# Mutating a nanobody against a Straboviridae glutaredoxin

The target was glutaredoxin from unclassified Straboviridae.

Target sequence: MFTVYGYEPSVYNCPPCNNSKRLLDAQQQEYDFVSVAKTKDATGAPVLDESVVGKLESLLGTRRMTMPQIFHNGKHVGGFDQLRDYVRTIK

Starting nanobody, numbered sequentially: QVQLVESGGGLVQAGGSLRLSCAASGSIDSINIMGWYRQAPGKQRELVAAISVDGTPNYADSVKGRFTISRDNAKNTVYLQMNSLKPGDTAVYYCNLKDVGSLLGSDYWGQGTQVTVSS

Computed backbone of the complex, before any changes:
Amino acid sequence: MFTVYGYEPSVYNCPPCNNSKRLLDAQQQEYDFVSVAKTKDATGAPVLDESVVGKLESLLGTRRMTMPQIFHNGKHVGGFDQLRDYVRTIK
Amino acid sequence: QVQLVESGGGLVQAGGSLRLSCAASGSIDSINIMGWYRQAPGKQRELVAAISVDGTPNYADSVKGRFTISRDNAKNTVYLQMNSLKPGDTAVYYCNLKDVGSLLGSDYWGQGTQVTVSS
């Protein structure tokens, strides 16, 4: 079971987030998608959902991270590049 | 570390035009929003226009149809074309870069450039 933390496309266009979902779909893997923002401000910048960001900070020990952040069965995989390598190991 | 350098401000007659430029340098995340804010004396700083790296602009209602924001991603430079200027556009204009590729929520600001519109 994968969990993909990233930006919901209606809030902010995040190509590596979208690529991660597309890769998991192509690999027929189940995943939950969790957006770190549910709205955007007048500049178009995502307004961070602090409950989600707080959970990520708890899991990773830092807020110094980029999107996406991907987990498989609770194990931290990383971003899109790491996911692409990772899915080869589970086949 | 991001440094922003504005240029193009000045004094102009009402109805006139100015073009502001802001060049960003340093460690710039590939996912960012650049924009312009302004602050008149005794007023709060307000958004004028912003543009994401994909070219999607957002404008304050007070400037729609008169101002155009654009960016050159190869130069990390944002531009604000200001047409049909009014005395109410008089303010210090600040360049802003928002780093949206990190959850630190980092904002970077320029020193500001004065725009004065005389009647």

All structures and binding outcomes here were computed, not measured.

## A50→Y/L103→I

The candidate carrying A50→Y/L103→I was predicted to bind more weakly than the starting nanobody. A50, in CDR2, had rested against target T43. L103, in CDR3, had packed against target L48, V53, M65 and M67, while its backbone hydrogen-bonded to R63 and M65. The model could not place the candidate reliably, leaving the cause unclear. The starting nanobody remained the running best.

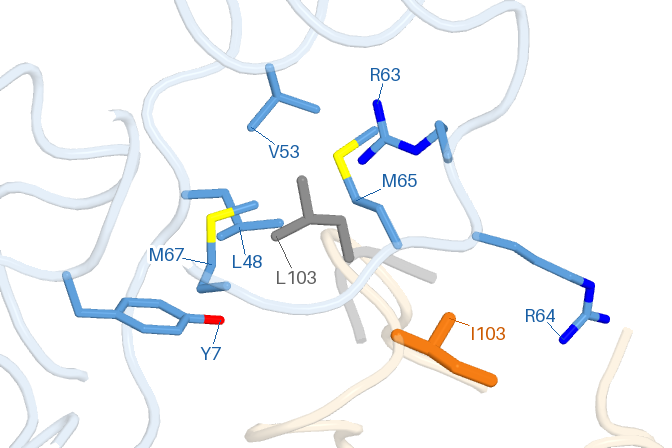
L103→I near target L48, V53, M65 and M67, with the old side chain gray, the new one orange and target residues blue. Each close-up shows one of several predicted models, with close polar atoms joined by dashes; only those that persist from model to model count as bonds in the text.

## I31→M/S52→Y

With I31→M/S52→Y, the nanobody was predicted to bind more tightly. In CDR1, the longer, flexible M31 kept the isoleucine's contact with target Y12 and also reached C14. In CDR2, S52 had made no lasting contact, whereas Y52 packed against target Y12 and G44 and hydrogen-bonded to the G44 backbone. A tyrosine offers both a broad ring and a polar tip, which plausibly suited these loop and strand surfaces. Both mutations were carried forward.

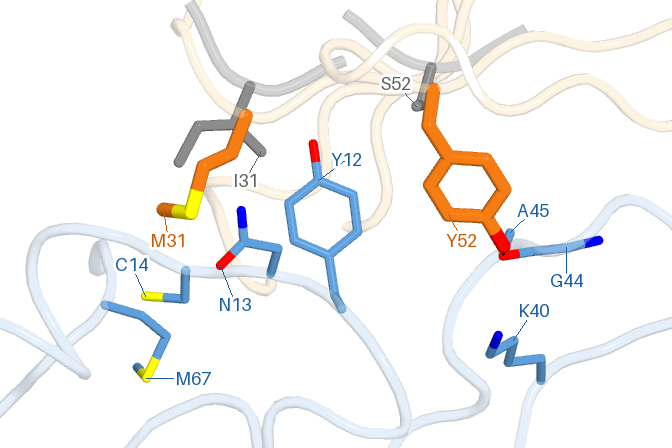
I31→M/S52→Y beside target Y12, C14 and G44.

## K98→Q/L103→Y

The CDR3 pair K98→Q/L103→Y made a far poorer predicted binder and was discarded. K98 had only grazed target T43 and A45, but L103 had sat among the hydrophobic side chains of target V36, L48, V53, M65 and M67. Tyrosine may have been too large or polar for that site, although no dependable model of the complex emerged to show it.

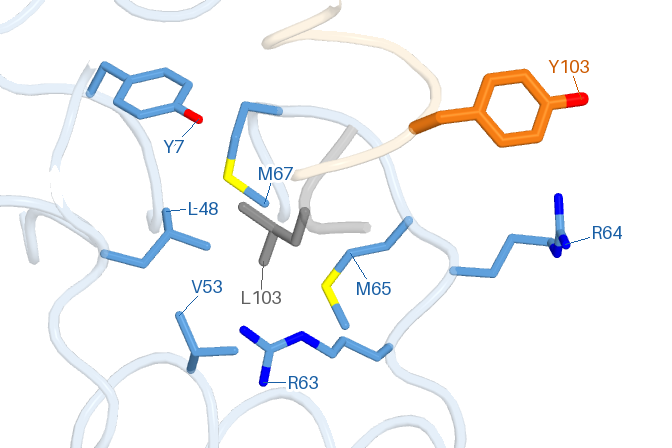
L103→Y laid onto the earlier design's pose, near target L48, V53, M65 and M67.

## K98→R/S102→Q

K98→R/S102→Q left predicted binding about the same. R98 formed a salt bridge with target D41 and packed on A45, while Q102, like the serine before it, only brushed the target. Binder L103 lost its backbone hydrogen bond to target R63, which may have offset the new charge pair. The running best was unchanged.

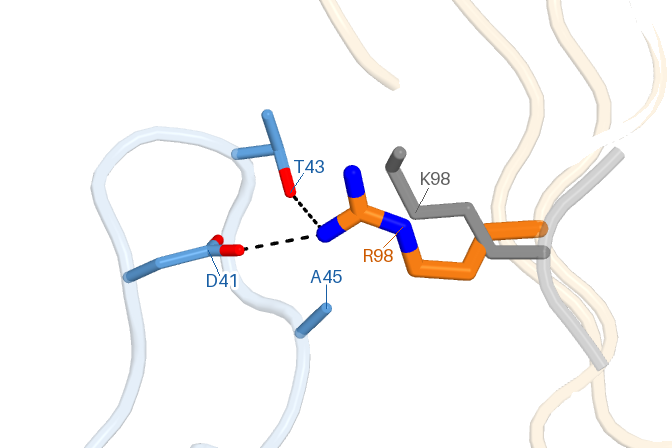
K98→R beside target D41, T43 and A45.

## S30→A/Y52→F

By the model, S30→A/Y52→F made binding less likely, and the pair was dropped. S30, in CDR1, had no steady partner on the target. Phenylalanine at 52 kept the ring but lacked the hydroxyl available to bond with the target G44 backbone. That loss was the more obvious suspect, though the candidate's position on the target was uncertain.

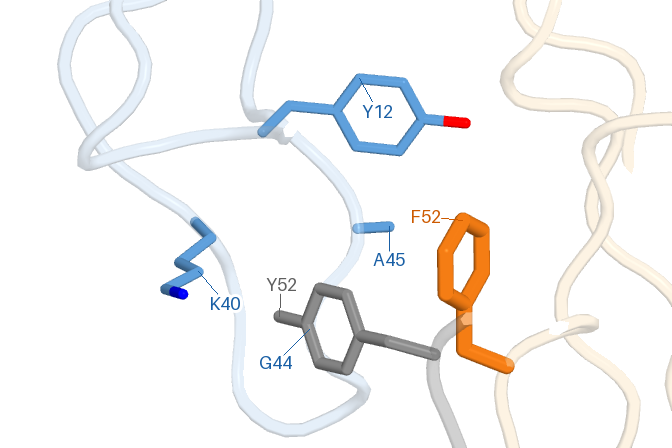
Y52→F near target Y12 and G44.

## S102→H/L103→I

The combination S102→H/L103→I was predicted to stabilize the complex. Where S102 had skimmed target M65, the larger H102 packed against T66. I103 retained contact with target L48, M65 and M67 and the backbone hydrogen bond to M65, but gave up V36, V53 and the bond to R63. The histidine's added surface may have outweighed those losses, although neither mutation was tested alone. This candidate became the running best.

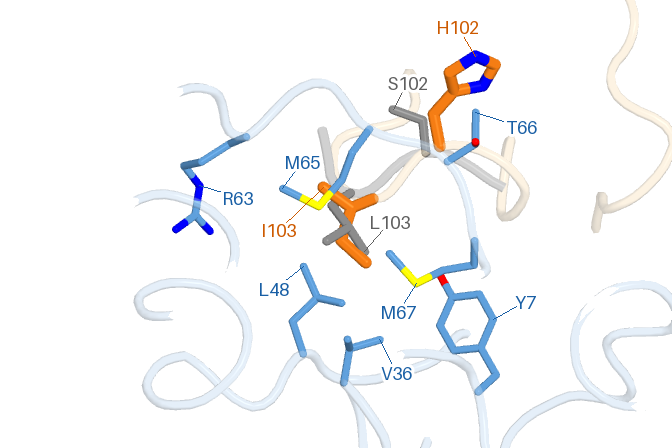
S102→H/L103→I among target L48, M65, T66 and M67.

## M31→F/Y52→S

A much weaker interaction was predicted for M31→F/Y52→S. F31 still met target Y12 but traded C14 for P15 and P16. Returning to serine at 52 removed the packing on target Y12 and G44 and the hydrogen bond to G44. Binder I33 picked up contacts with target T43 and G44, apparently too little to compensate. Neither mutation was kept.

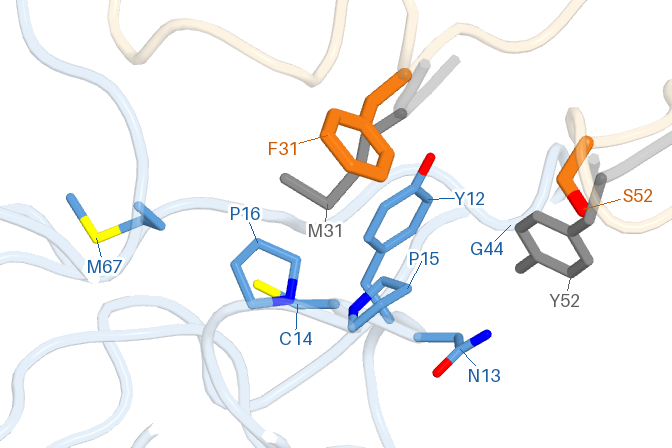
M31→F/Y52→S near target Y12, C14, P15, P16 and G44.

## G101→D/L104→F

In CDR3, G101→D/L104→F was predicted to destabilize the complex. D101 preserved the glycine's backbone hydrogen bond to target M67, and F104 added target L48 and V53 to the leucine's contact with R63. In CDR1, however, M31 and N32 both lost their hold on target Y12. The local gain seemed to come at a cost across the interface, and the running best stood.

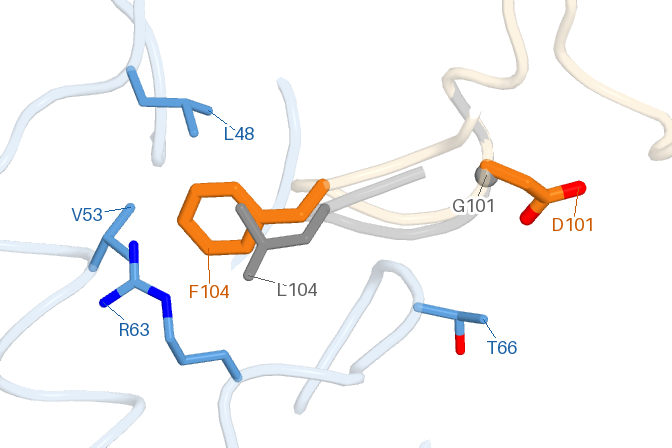
G101→D/L104→F near target L48, V53, R63 and T66.

## A50→H/H102→L/L104→W

The triple mutant A50→H/H102→L/L104→W was far less likely to bind, by the model. A50 had lain lightly against target T43, H102 had packed on T66, and L104 on R63. Two positions grew bulkier and one lost its ring, but without a trustworthy structure no single cause could be identified. All three mutations were set aside.

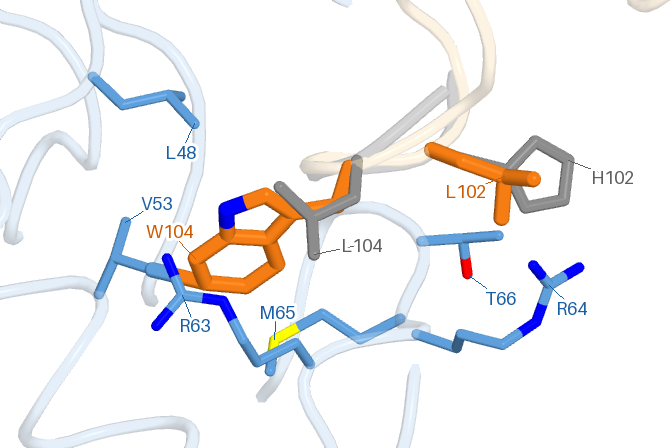
H102→L/L104→W near target R63, R64, M65 and T66.

## V53→I/K98→N

V53→I/K98→N yielded a poorer predicted binder and was not retained. Binder V53, in CDR2, had only just reached target Y12, and isoleucine made no steady contact. K98 had by now been packing on target T43, whereas the shorter N98 merely grazed A45. Framework Y37 also left target T43 as other contacts shifted, suggesting that the long lysine had helped support this patch.

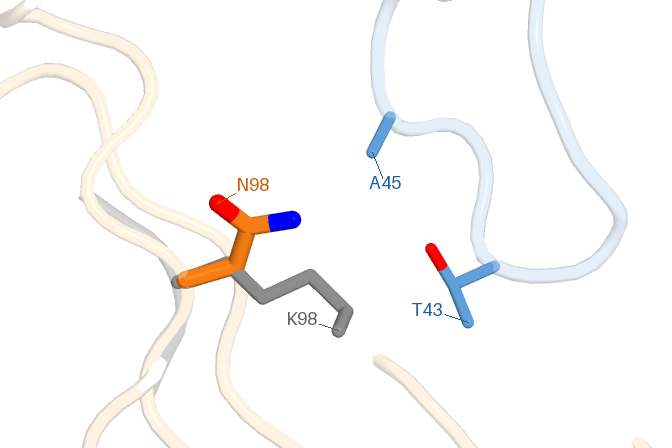
K98→N beside target T43 and A45.

## Y52→F/L104→M

The model predicted far weaker binding for Y52→F/L104→M. Methionine replaced a leucine that had packed on target R63, and phenylalanine again removed the hydroxyl near target G44. No reliable binding arrangement was found, so suspicion of the hydroxyl's loss rested on its recurrence. The running best was retained.

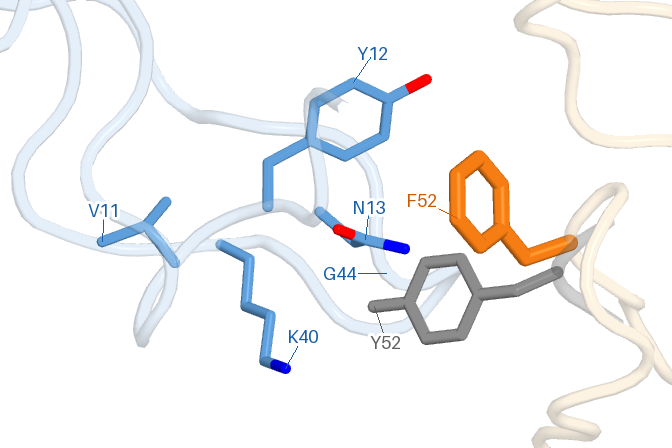
Y52→F near target Y12, K40 and G44.

## M31→L/V53→T/V100→F

Together, M31→L/V53→T/V100→F were predicted to destabilize the complex greatly. All three original residues had bordered target Y12, binder V53 only marginally. M31 had also touched target C14, while V100, in CDR3, had packed on Y7 and P46 and bonded to Y7 through its backbone. Reshaping several sides of one site may have spoiled the fit, but the modelled placement was too uncertain to tell. The candidate was dropped.

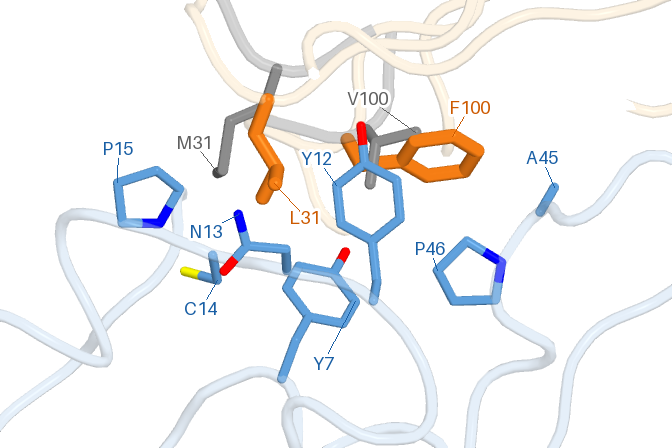
M31→L/V100→F around target Y7, Y12, C14 and P46.

## A50→Y/L104→E

For A50→Y/L104→E, the prediction was much tighter binding. Y50 turned the alanine's faint contact with target T43 into packing on T43 and G44. E104 still lay against target R63 and added a salt bridge, which leucine could not form. Binder I103 also reached target V53, though a few contacts elsewhere lapsed.

Both mutations entered the running best, with their separate contributions unresolved. It now held Y50 and I103, the pair from the first candidate, showing how a pair's predicted effect could depend on the surrounding sequence.

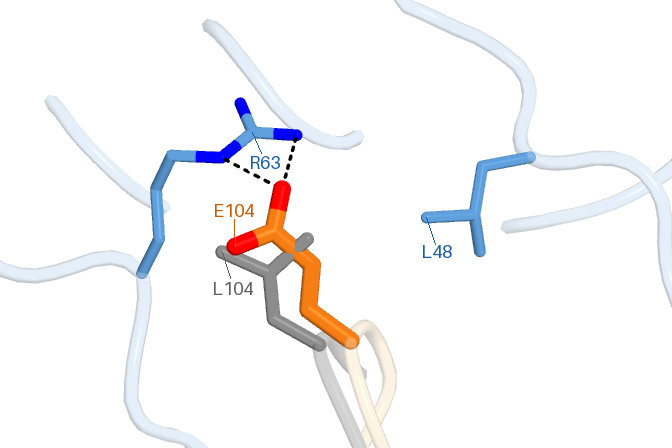
L104→E beside target L48 and R63.

## D54→E/V100→I/H102→Y

D54→E/V100→I/H102→Y produced a better predicted binder. E54, in CDR2, remained barely within reach of target N13. I100 kept target Y12 and P46 but lost the valine's contacts with Y7, and binder G101 lost its hydrogen bond to target M67. Y102 spread across target R64, M65 and T66, where histidine had covered only T66. That wider aromatic contact was the most plausible gain, and all three mutations were carried forward.

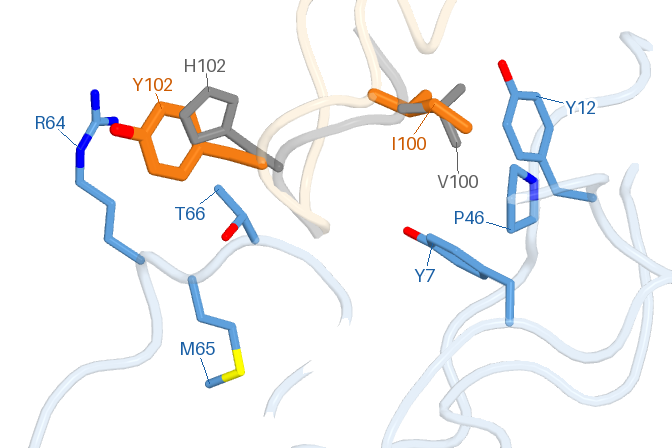
V100→I/H102→Y near target Y12, P46, R64, M65 and T66.

## Y52→F/I103→T

Binding was far less likely with Y52→F/I103→T, according to the model. Besides removing the hydroxyl near target G44, the pair put a smaller, polar residue where I103 had packed on target L48, V53, M65 and M67. Either change could have been costly, and no credible structure was available to separate them. Neither was adopted.

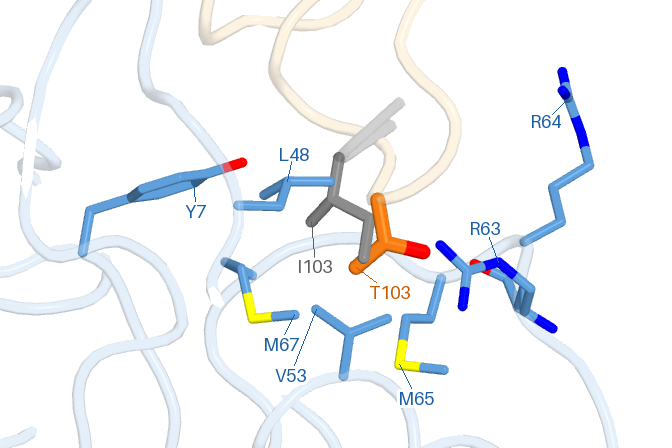
I103→T near target L48, V53, M65 and M67.

## Y52→F/I100→K

The candidate with Y52→F/I100→K was predicted to bind far more weakly and was discarded. Lysine brought a charge to the position that had packed against the rings of target Y12 and P46, probably a poor match. As with every Y52→F candidate, the model found no convincing placement, which reinforced the suspicion about the hydroxyl without isolating its role.

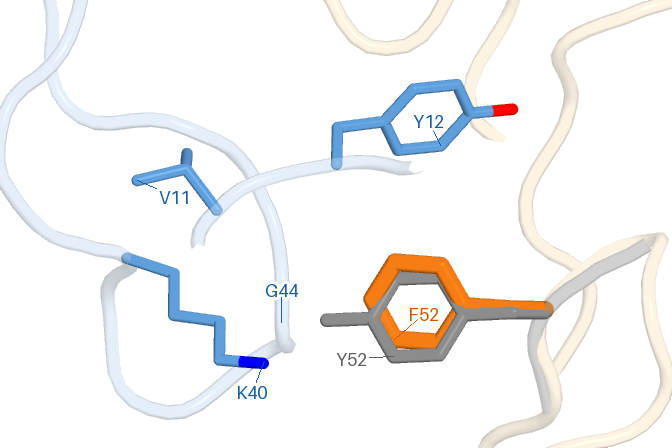
Y52→F laid onto the earlier design's pose, near target Y12 and G44.

## K98→I/E104→G

A large destabilization of the complex was predicted for K98→I/E104→G. I98 packed on target A45 instead of T43. G104, lacking a side chain, lost both the packing and the salt bridge with target R63, and CDR1 contacts with target Y7 and Y12 also slipped. The result fitted an important role for the glutamate, though position 98 had changed too. The running best stayed in place.

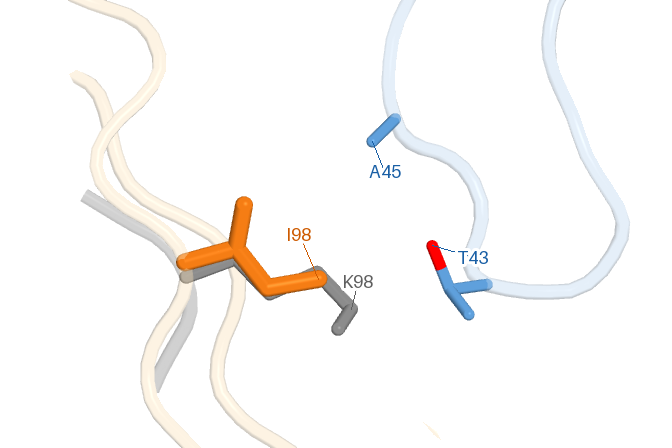
K98→I beside target T43 and A45.

## M31→F/Y102→R

M31→F/Y102→R gave a much poorer predicted binder. F31 again shifted toward target P15 and P16, keeping Y12 but leaving Y7 and C14, and binder N32 lost its backbone hydrogen bond to target Y12. R102 retained only T66 of the tyrosine's partners. Both ends of the interface appeared to fit less well, and neither mutation was kept.

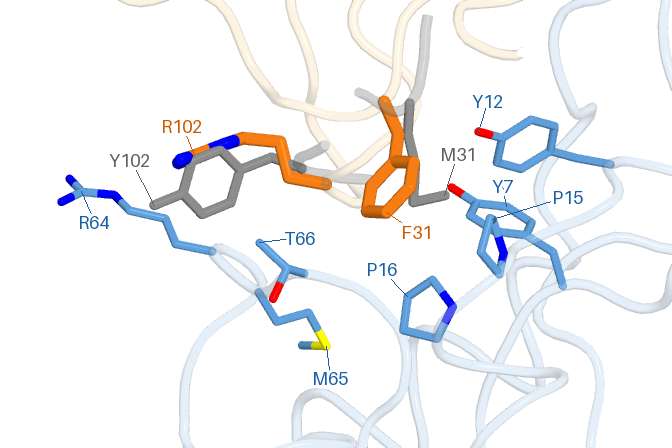
M31→F/Y102→R near target Y12, P15, P16, R64 and T66.

## I100→F/Y102→R

With I100→F/Y102→R, predicted binding was weaker. F100 kept target Y12 and P46 and added A45, which binder I33 relinquished. R102 lost the tyrosine's packing and placed its positive charge near target R64. Lost packing, possibly compounded by repulsion, offered a reasonable explanation. The running best did not change.

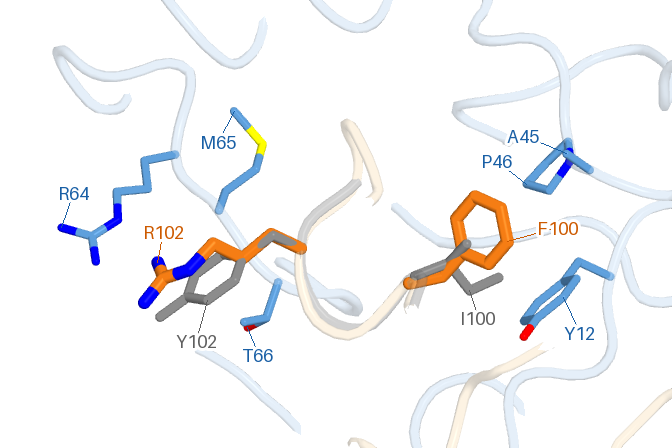
I100→F/Y102→R near target Y12, A45, P46 and R64.

## The final design and the target's preferences

The best design overall carried I31→M/A50→Y/S52→Y/D54→E/V100→I/S102→Y/L103→I/L104→E. It was predicted to bind far more tightly than the starting nanobody, with a confidently modelled interface.

Final sequence: QVQLVESGGGLVQAGGSLRLSCAASGSIDSMNIMGWYRQAPGKQRELVAYIYVEGTPNYADSVKGRFTISRDNAKNTVYLQMNSLKPGDTAVYYCNLKDIGYIEGSDYWGQGTQVTVSS

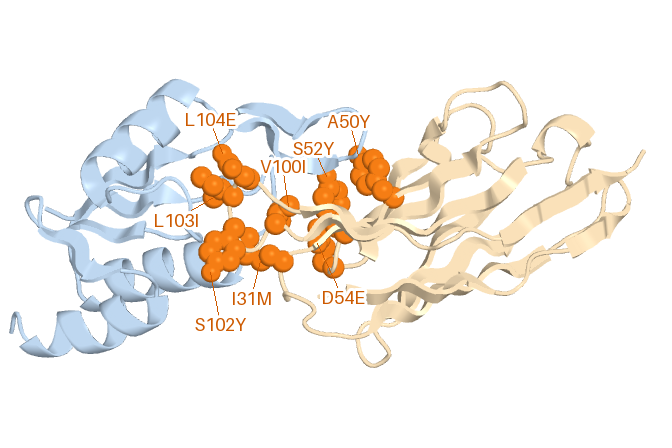
The whole final complex, with the target pale blue, the binder pale orange and side chains that differ from the start shown as orange spheres.

Because mutations always came in groups, preferences at single positions remained inferences. Around target Y12, the predictions favored flexible methionine at binder position 31 and a branched aliphatic residue at 100, supported by I33 and the N32 backbone. Along target T43 and G44, they favored tyrosines at 50 and 52, the latter hydrogen-bonding to the target backbone, with Y37 and K98 alongside. Arginine at 98 appeared tolerable.

For the rest of CDR3, the predictions favored tyrosine at 102 across target R64, M65 and T66, isoleucine or leucine at 103 against the hydrophobic patch of target L48, V53, M65 and M67, and glutamate at 104 opposite target R63.

They disfavored candidates that replaced Y52, put phenylalanine at 31, shortened K98, or placed lysine or phenylalanine at 100. They also argued against arginine at 102, tyrosine or threonine at 103, and loss of the negative charge at 104.